# Tuning a nanobody against a Diabrotica transfer protein

The starting design is a nanobody that rests all three binding loops, CDR1 to CDR3, against helices and loops of alpha-tocopherol transfer protein-like isoform X3 from Diabrotica.

The target sequence, possibly one domain: MILPYNFTADEVISVGRTSRTNVEAVKSSLKICNESYVPKELPDELIVEFLLACENDVEFAKTTISVHYRLKKEEPLLFDNYSGINPEIKELFDIWSISTLPTRTKENYSIHYFRLESSDLKKFNSITVLRSALMVVDITLNNNPPDGFIVIVDLNLAGLRHLTKLKYDLIKKFFCFIQEALPMRLKAIHVLNNNFIVTQFFNLIKTFVKNEVFERVSIR

The starting nanobody: QVQLQESGGGLEQAGDSLRLSCAASGLPISRYDMGWFRQAPGKEREFVAYIFQSSGATYYTNSVKGRFTISRDNAKNTVYLQMNSLKPEDTAVYYCARPSDARRPRLLGGYDYWGQGTQVTVSS

Predicted structure:
Amino acid sequence: MILPYNFTADEVISVGRTSRTNVEAVKSSLKICNESYVPKELPDELIVEFLLACENDVEFAKTTISVHYRLKKEEPLLFDNYSGINPEIKELFDIWSISTLPTRTKENYSIHYFRLESSDLKKFNSITVLRSALMVVDITLNNNPPDGFIVIVDLNLAGLRHLTKLKYDLIKKFFCFIQEALPMRLKAIHVLNNNFIVTQFFNLIKTFVKNEVFERVSIR
Amino acid sequence: QVQLQESGGGLEQAGDSLRLSCAASGLPISRYDMGWFRQAPGKEREFVAYIFQSSGATYYTNSVKGRFTISRDNAKNTVYLQMNSLKPEDTAVYYCARPSDARRPRLLGGYDYWGQGTQVTVSS
């Protein structure tokens, strides 16, 4: 389900961030795409977001769109069914907080804060945590697109048992999606309150994460 | 020390096939997107092909689509360029490269490591 947009493609084009020519080139490629999982039409606003994420490289944006929809087809448990607040999300929010800062950086980056508020394992669900991050992406995409996004995460209350509950195959697909398929650019990840568990988590995911994304990680 | 070494170039007839290899040392290619470029005599270096690290998706310049295939073997730490239906216009020095900024595959300044190149010559 796509949330309503709070901006128009023409607003982004009018300030020179992309062009109508680029948007129409992407639209034409969608109409002739042979891959059944790629929609024949997308909203102009979403096309603009892919173009911005790909720095207006039209051919690269076309490839990114294809990967985006292929991953959504391959793993609907993780990437589809963003229906509003459901019981699993409500229960997770007892122990997992999400905030988007009201002011973007001077570079026009949006800032998103995630924190584990409790060590209670009964309410911890790694799939639902990943889905909550994707919900934040979707909400951000409904607004005038930022030039990138910054993640701040605090896992100080995570323990070894949290590591054993991780779904590593889904985490791998999640990182493939955020690295190669998002219509937004990740600029930095700031991990607060570094501890042994945080270090072990990053060691486990290191093989999935591109080096240039990993270099954007700051652990304090 | 990071090194990229291309090999497999040579003299071919139009219509022939050739496979280039790019062996990496000092870095695991499994953690990077990888690209191929070429430079014809008297011309600037130009983008040829790109492979994404995680998805394995590929992207090509229009003049080689359907004829060239980029691939990799992470166990051998090697990237390949399979070149089919060669044309005299494909004559160039071919370089493999590692991007520093994966969202700019066509931009030369978005690559921080380059190989020494391997010559491909296609006669008519």

Numbering runs sequentially along each chain, without an antibody scheme. CDR1 meets target K210 and N211, CDR2 gathers around target E180, and CDR3 reaches target E55, F60 and R185. Every structure and binding change here is a computer prediction, not a lab measurement.

Each round mutates the running best, and only improvements carry forward.

## CDR1 and CDR2 around target E180 and K210

Problem 1: Would D33G disrupt binding to the target?

Solution: Yes, predicted binding is severely disrupted. In CDR1, D33 forms a salt bridge with target K210, despite sitting near the negative E180. Glycine cannot make that bridge, which may explain why the variant finds no reliable placement.

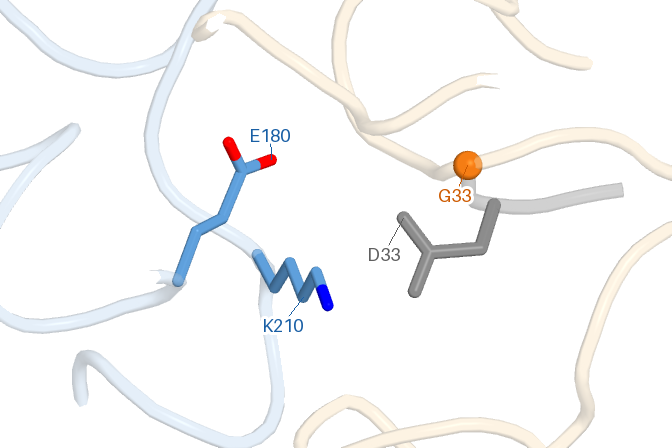
D33G beside target E180 and K210, with the old side chain gray, the new one orange and target residues blue. These views use one predicted model apiece and draw its polar contacts as dashes; some don't hold up in repeat predictions, and the text doesn't count them.

Problem 2: Could F52V weaken the interaction?

Solution: Yes, it is predicted to weaken it greatly. The F52 ring in CDR2 lies against target F60, T63 and E180. Valine is probably too small to span that surface, and the variant's docking becomes uncertain.

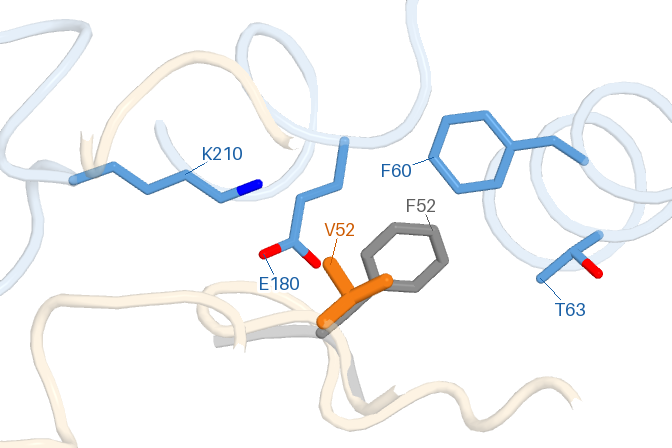
F52V, laid onto the earlier pose, with target F60, T63, E180 and K210.

Problem 3: Is D33R bad news for binding?

Solution: Yes, very bad news in the prediction, with no convincing binding mode. Arginine might complement target E180, but it would also face the positive K210. Together with the glycine result, this suggests the salt bridge matters more than relieving repulsion from E180.

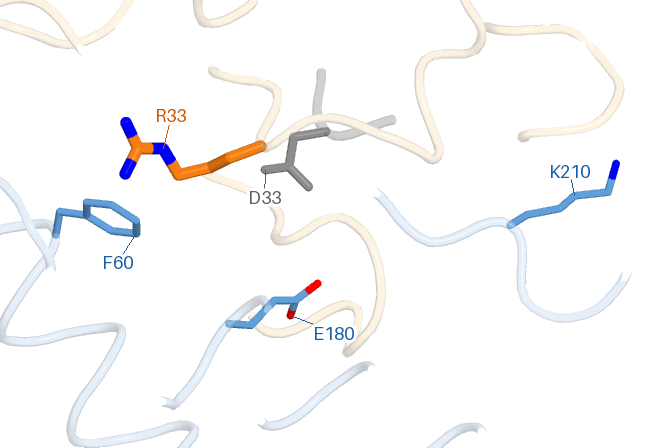
D33R with target F60, E180 and K210.

Problem 4: Is binding preserved in the Y32M variant?

Solution: Yes, predicted binding is essentially preserved. Y32 in CDR1 leans on target N211, whereas methionine makes no lasting contact. Binder L27 and D33 gain packing against target N211 and K210 respectively, perhaps compensating. Y32 stays.

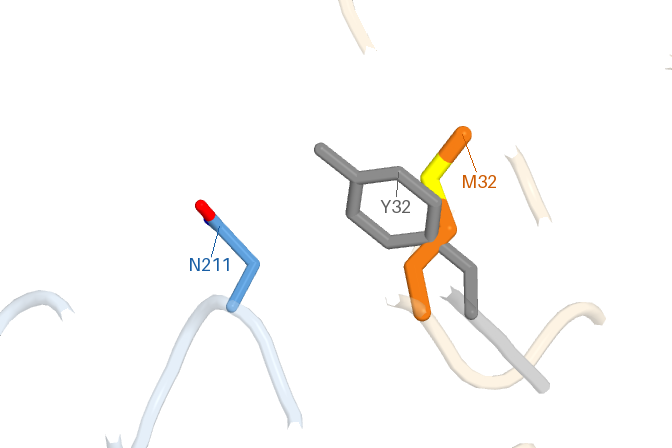
Y32M beside target N211.

Problem 5: Does Q53M weaken or strengthen binding?

Solution: It strengthens predicted binding and joins the running best. This CDR2 position keeps its backbone hydrogen bond to target E180 and its packing against K210, while methionine also reaches V209. A flexible, nonpolar side chain seems to suit this patch.

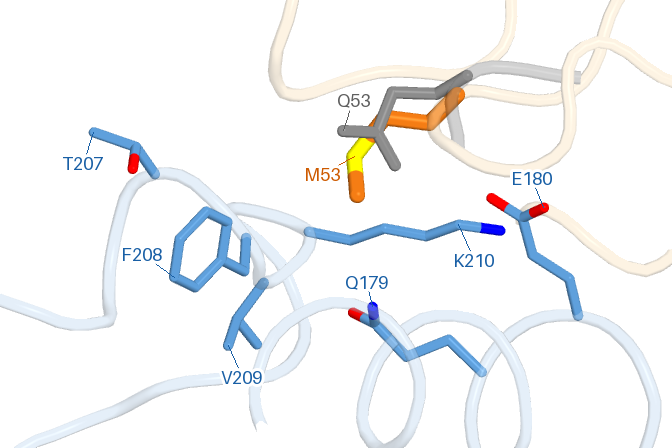
Q53M with target E180, V209 and K210.

## Polar contacts across the three loops

Problem 6: Would S55Y with D101Q disrupt binding?

Solution: Yes, modelled binding falls steeply, leaving no dependable pose. S55 in CDR2 hydrogen-bonds to target R70 and E180, while D101 in CDR3 forms salt bridges with target R185 and K187. Added bulk, lost charge or both could be responsible.

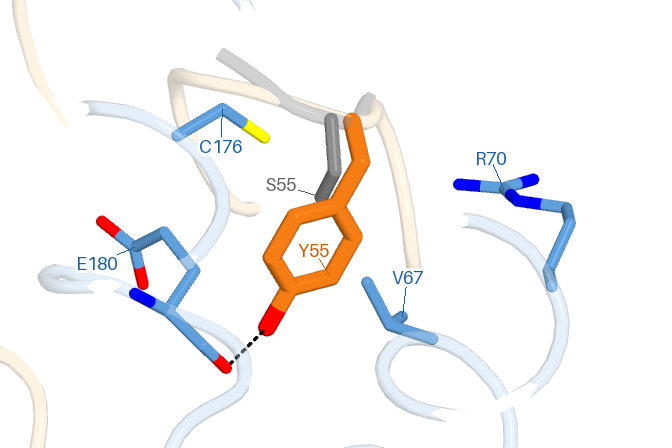
S55Y with target V67, R70, C176 and E180.

Problem 7: Could R31Q with D33S weaken the interaction?

Solution: Yes, the pair is expected to weaken it. In CDR1, R31 hydrogen-bonds to target K206, V209 and N211, and D33 pairs with target K210. Both replacements only graze the target, and binder R103 loses its packing against target F60. This round alone cannot apportion blame.

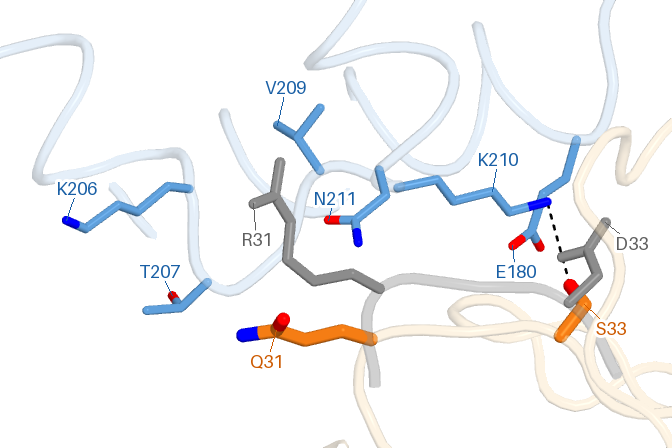
R31Q and D33S with target E180, K206, V209, K210 and N211.

Problem 8: Is Y59L with A102S bad news for binding?

Solution: No, the prediction is good news, and both mutations join the running best. In CDR2, leucine keeps tyrosine's contact with target E59 but gives up F60 and a hydrogen bond to D57. In CDR3, where alanine merely brushes target E212, serine hydrogen-bonds to E212 and K210. Those bonds are a plausible benefit, but neither mutation is tested alone.

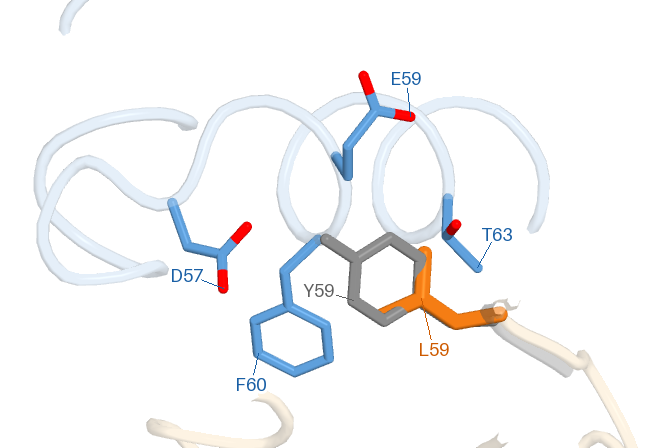
Y59L with target D57, E59, F60 and T63.

## CDR2 near target F208

Problem 9: Is binding preserved in the M53Y variant?

Solution: No, predicted binding is sharply reduced. Tyrosine retains the contacts with target E180 and K210, trades V209 for F208 and hydrogen-bonds to the T207 backbone. Elsewhere, binder R31 loses its backbone bond to target N211, and binder R103 its packing against target R185. The rigid ring may gain local contacts by unsettling the other loops.

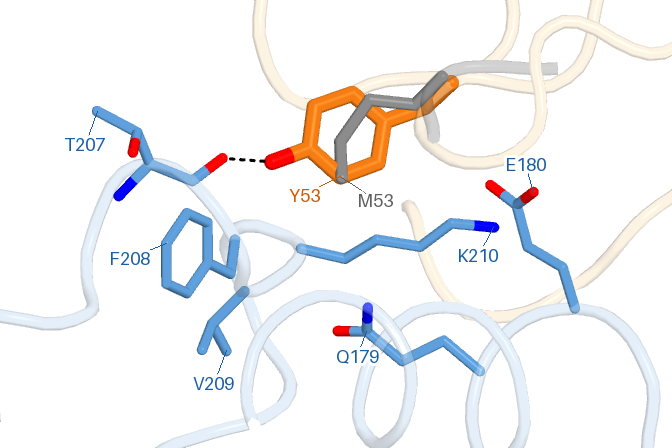
M53Y with target E180, T207, F208, V209 and K210.

Problem 10: Does S54W weaken or strengthen binding?

Solution: Neither; computed binding is steady, so S54 stays. Like serine, tryptophan touches target C176 and bonds to E180 through its backbone. It adds packing against target K172 and F208 and a hydrogen bond to the F208 backbone. There appears to be room here, but extra contacts need not bring a benefit.

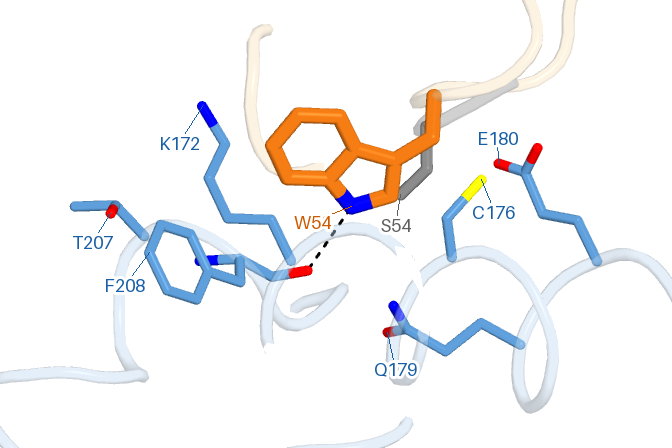
S54W with target K172, C176, E180 and F208.

## CDR3 near the target's acidic patch

Problem 11: Would R106K disrupt binding?

Solution: Yes, predicted binding is badly disrupted. In the running best, R106 forms a salt bridge with target D57 and rests against E59. Lysine keeps the charge but loses both contacts, only skimming target E55. Arginine's longer reach and broad, forked tip probably matter.

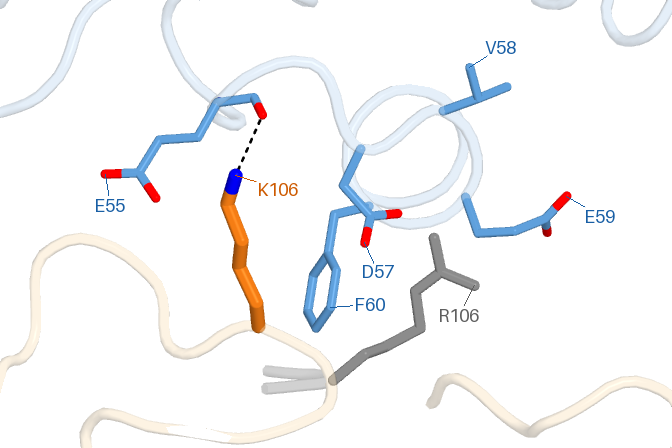
R106K with target E55, D57, E59 and F60.

Problem 12: Could R106V weaken the interaction?

Solution: Yes, a large loss is predicted, and the variant cannot be placed with confidence. Short, uncharged valine has no way to replace the bridge to target D57, again suggesting that this position needs arginine.

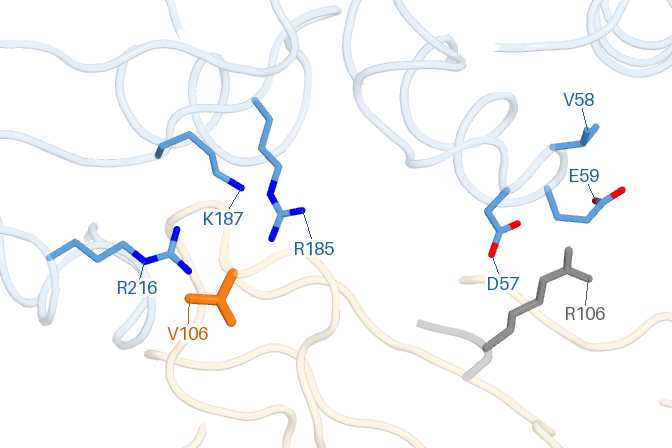
R106V, laid onto the earlier pose, with target D57, E59 and neighbors.

Problem 13: Is L107K bad news for binding?

Solution: No, it's good news for predicted binding, and K107 joins the running best. Neither side chain holds a steady contact with the target. Binder L59 gains target F60, while binder F52 loses target T63, but these shifts do not clearly explain the improvement.

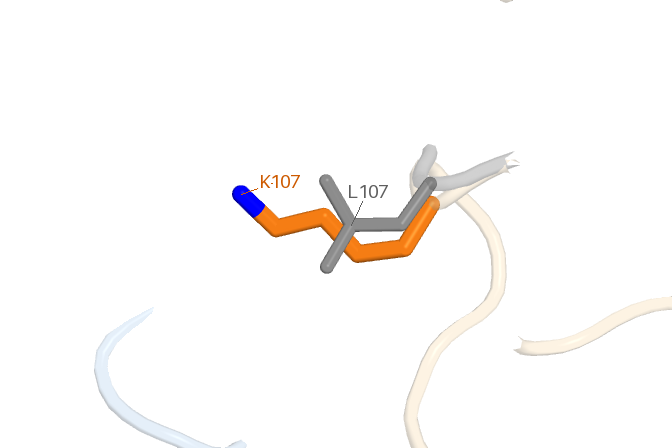
L107K, with no target residue close enough to be drawn.

## CDR1 and CDR3 near target N211, E212 and E55

Problem 14: Is binding preserved with R31Q alone?

Solution: Yes, modelled binding is essentially preserved, and R31 stays. Glutamine loses packing against target N211 but keeps the hydrogen bonds to the K206 and N211 backbones. This points toward D33S as the trouble in round 7, although the running best has changed since then.

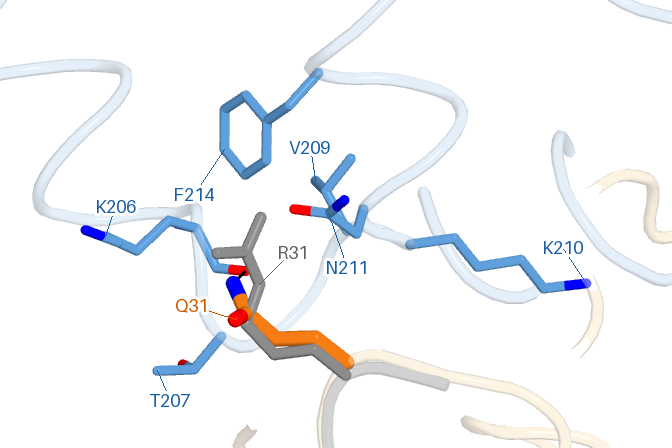
R31Q with target K206, V209, K210 and N211.

Problem 15: Does S100T weaken or strengthen binding?

Solution: Neither; the prediction is steady, and S100 stays. Both side chains make only glancing contact with target E212, so the extra methyl group in CDR3 probably has little to act on.

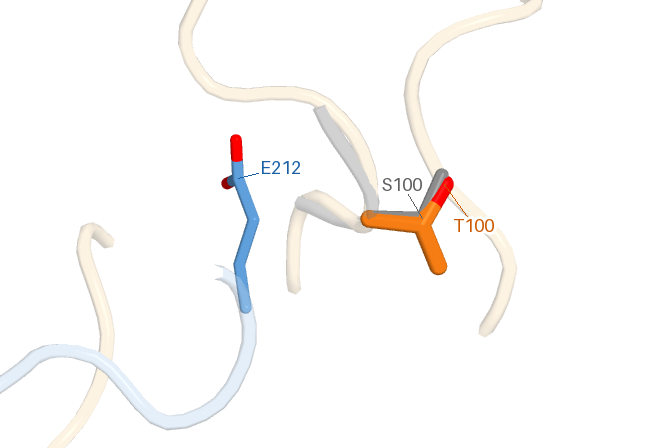
S100T beside target E212.

Problem 16: Would R104T disrupt binding?

Solution: No, predicted binding looks undisturbed, and R104 stays. Threonine still lies against target E55 but loses arginine's salt bridge to it. Binder D101 also ceases to sit near the like-charged E55, which may offset the loss.

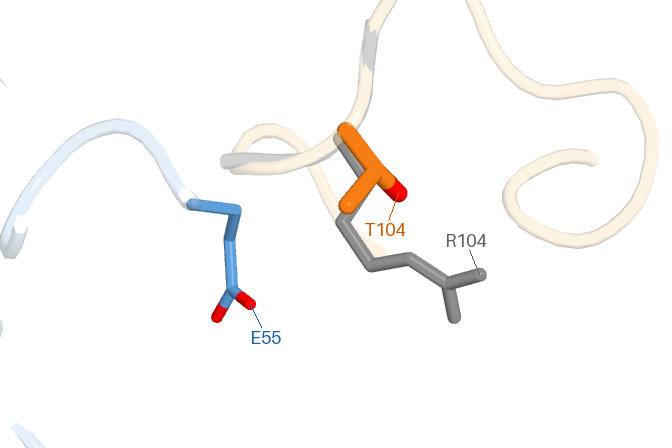
R104T beside target E55.

## The whole interface

The overall best design carries Q53M, Y59L, A102S and L107K. It is predicted to bind far better than the start, with a confidently modelled interface.

Its sequence: QVQLQESGGGLEQAGDSLRLSCAASGLPISRYDMGWFRQAPGKEREFVAYIFMSSGATLYTNSVKGRFTISRDNAKNTVYLQMNSLKPEDTAVYYCARPSDSRRPRKLGGYDYWGQGTQVTVSS

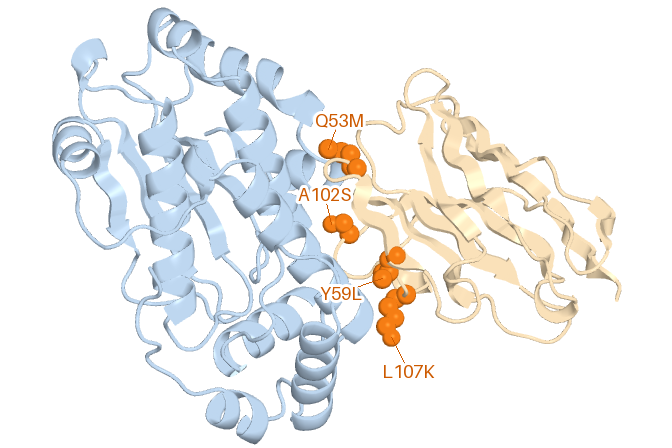
The final complex, with the target pale blue, the binder pale orange and side chains that differ from the start as orange spheres.

The predictions favor a binder anchored by aspartate at 33 facing target K210, phenylalanine at 52 against target F60 and E180, and arginine at 106 reaching target D57. At binder position 53, they favor flexible, nonpolar methionine beside target V209.

They also favor binder L59 and S102 as a pair, with the serine bonding to target E212, and lysine at 107 for reasons that remain unclear. Small, polar S55 and acidic D101 are worth keeping opposite target E180 and R185, though they are only tested together. Binder positions 31, 32, 54, 100 and 104 tolerate the single mutations tried.

The changes to avoid, on these predictions, are removing or reversing the binder's charge at 33, shrinking 52, putting a bulky ring at 53 and replacing R106, even with lysine.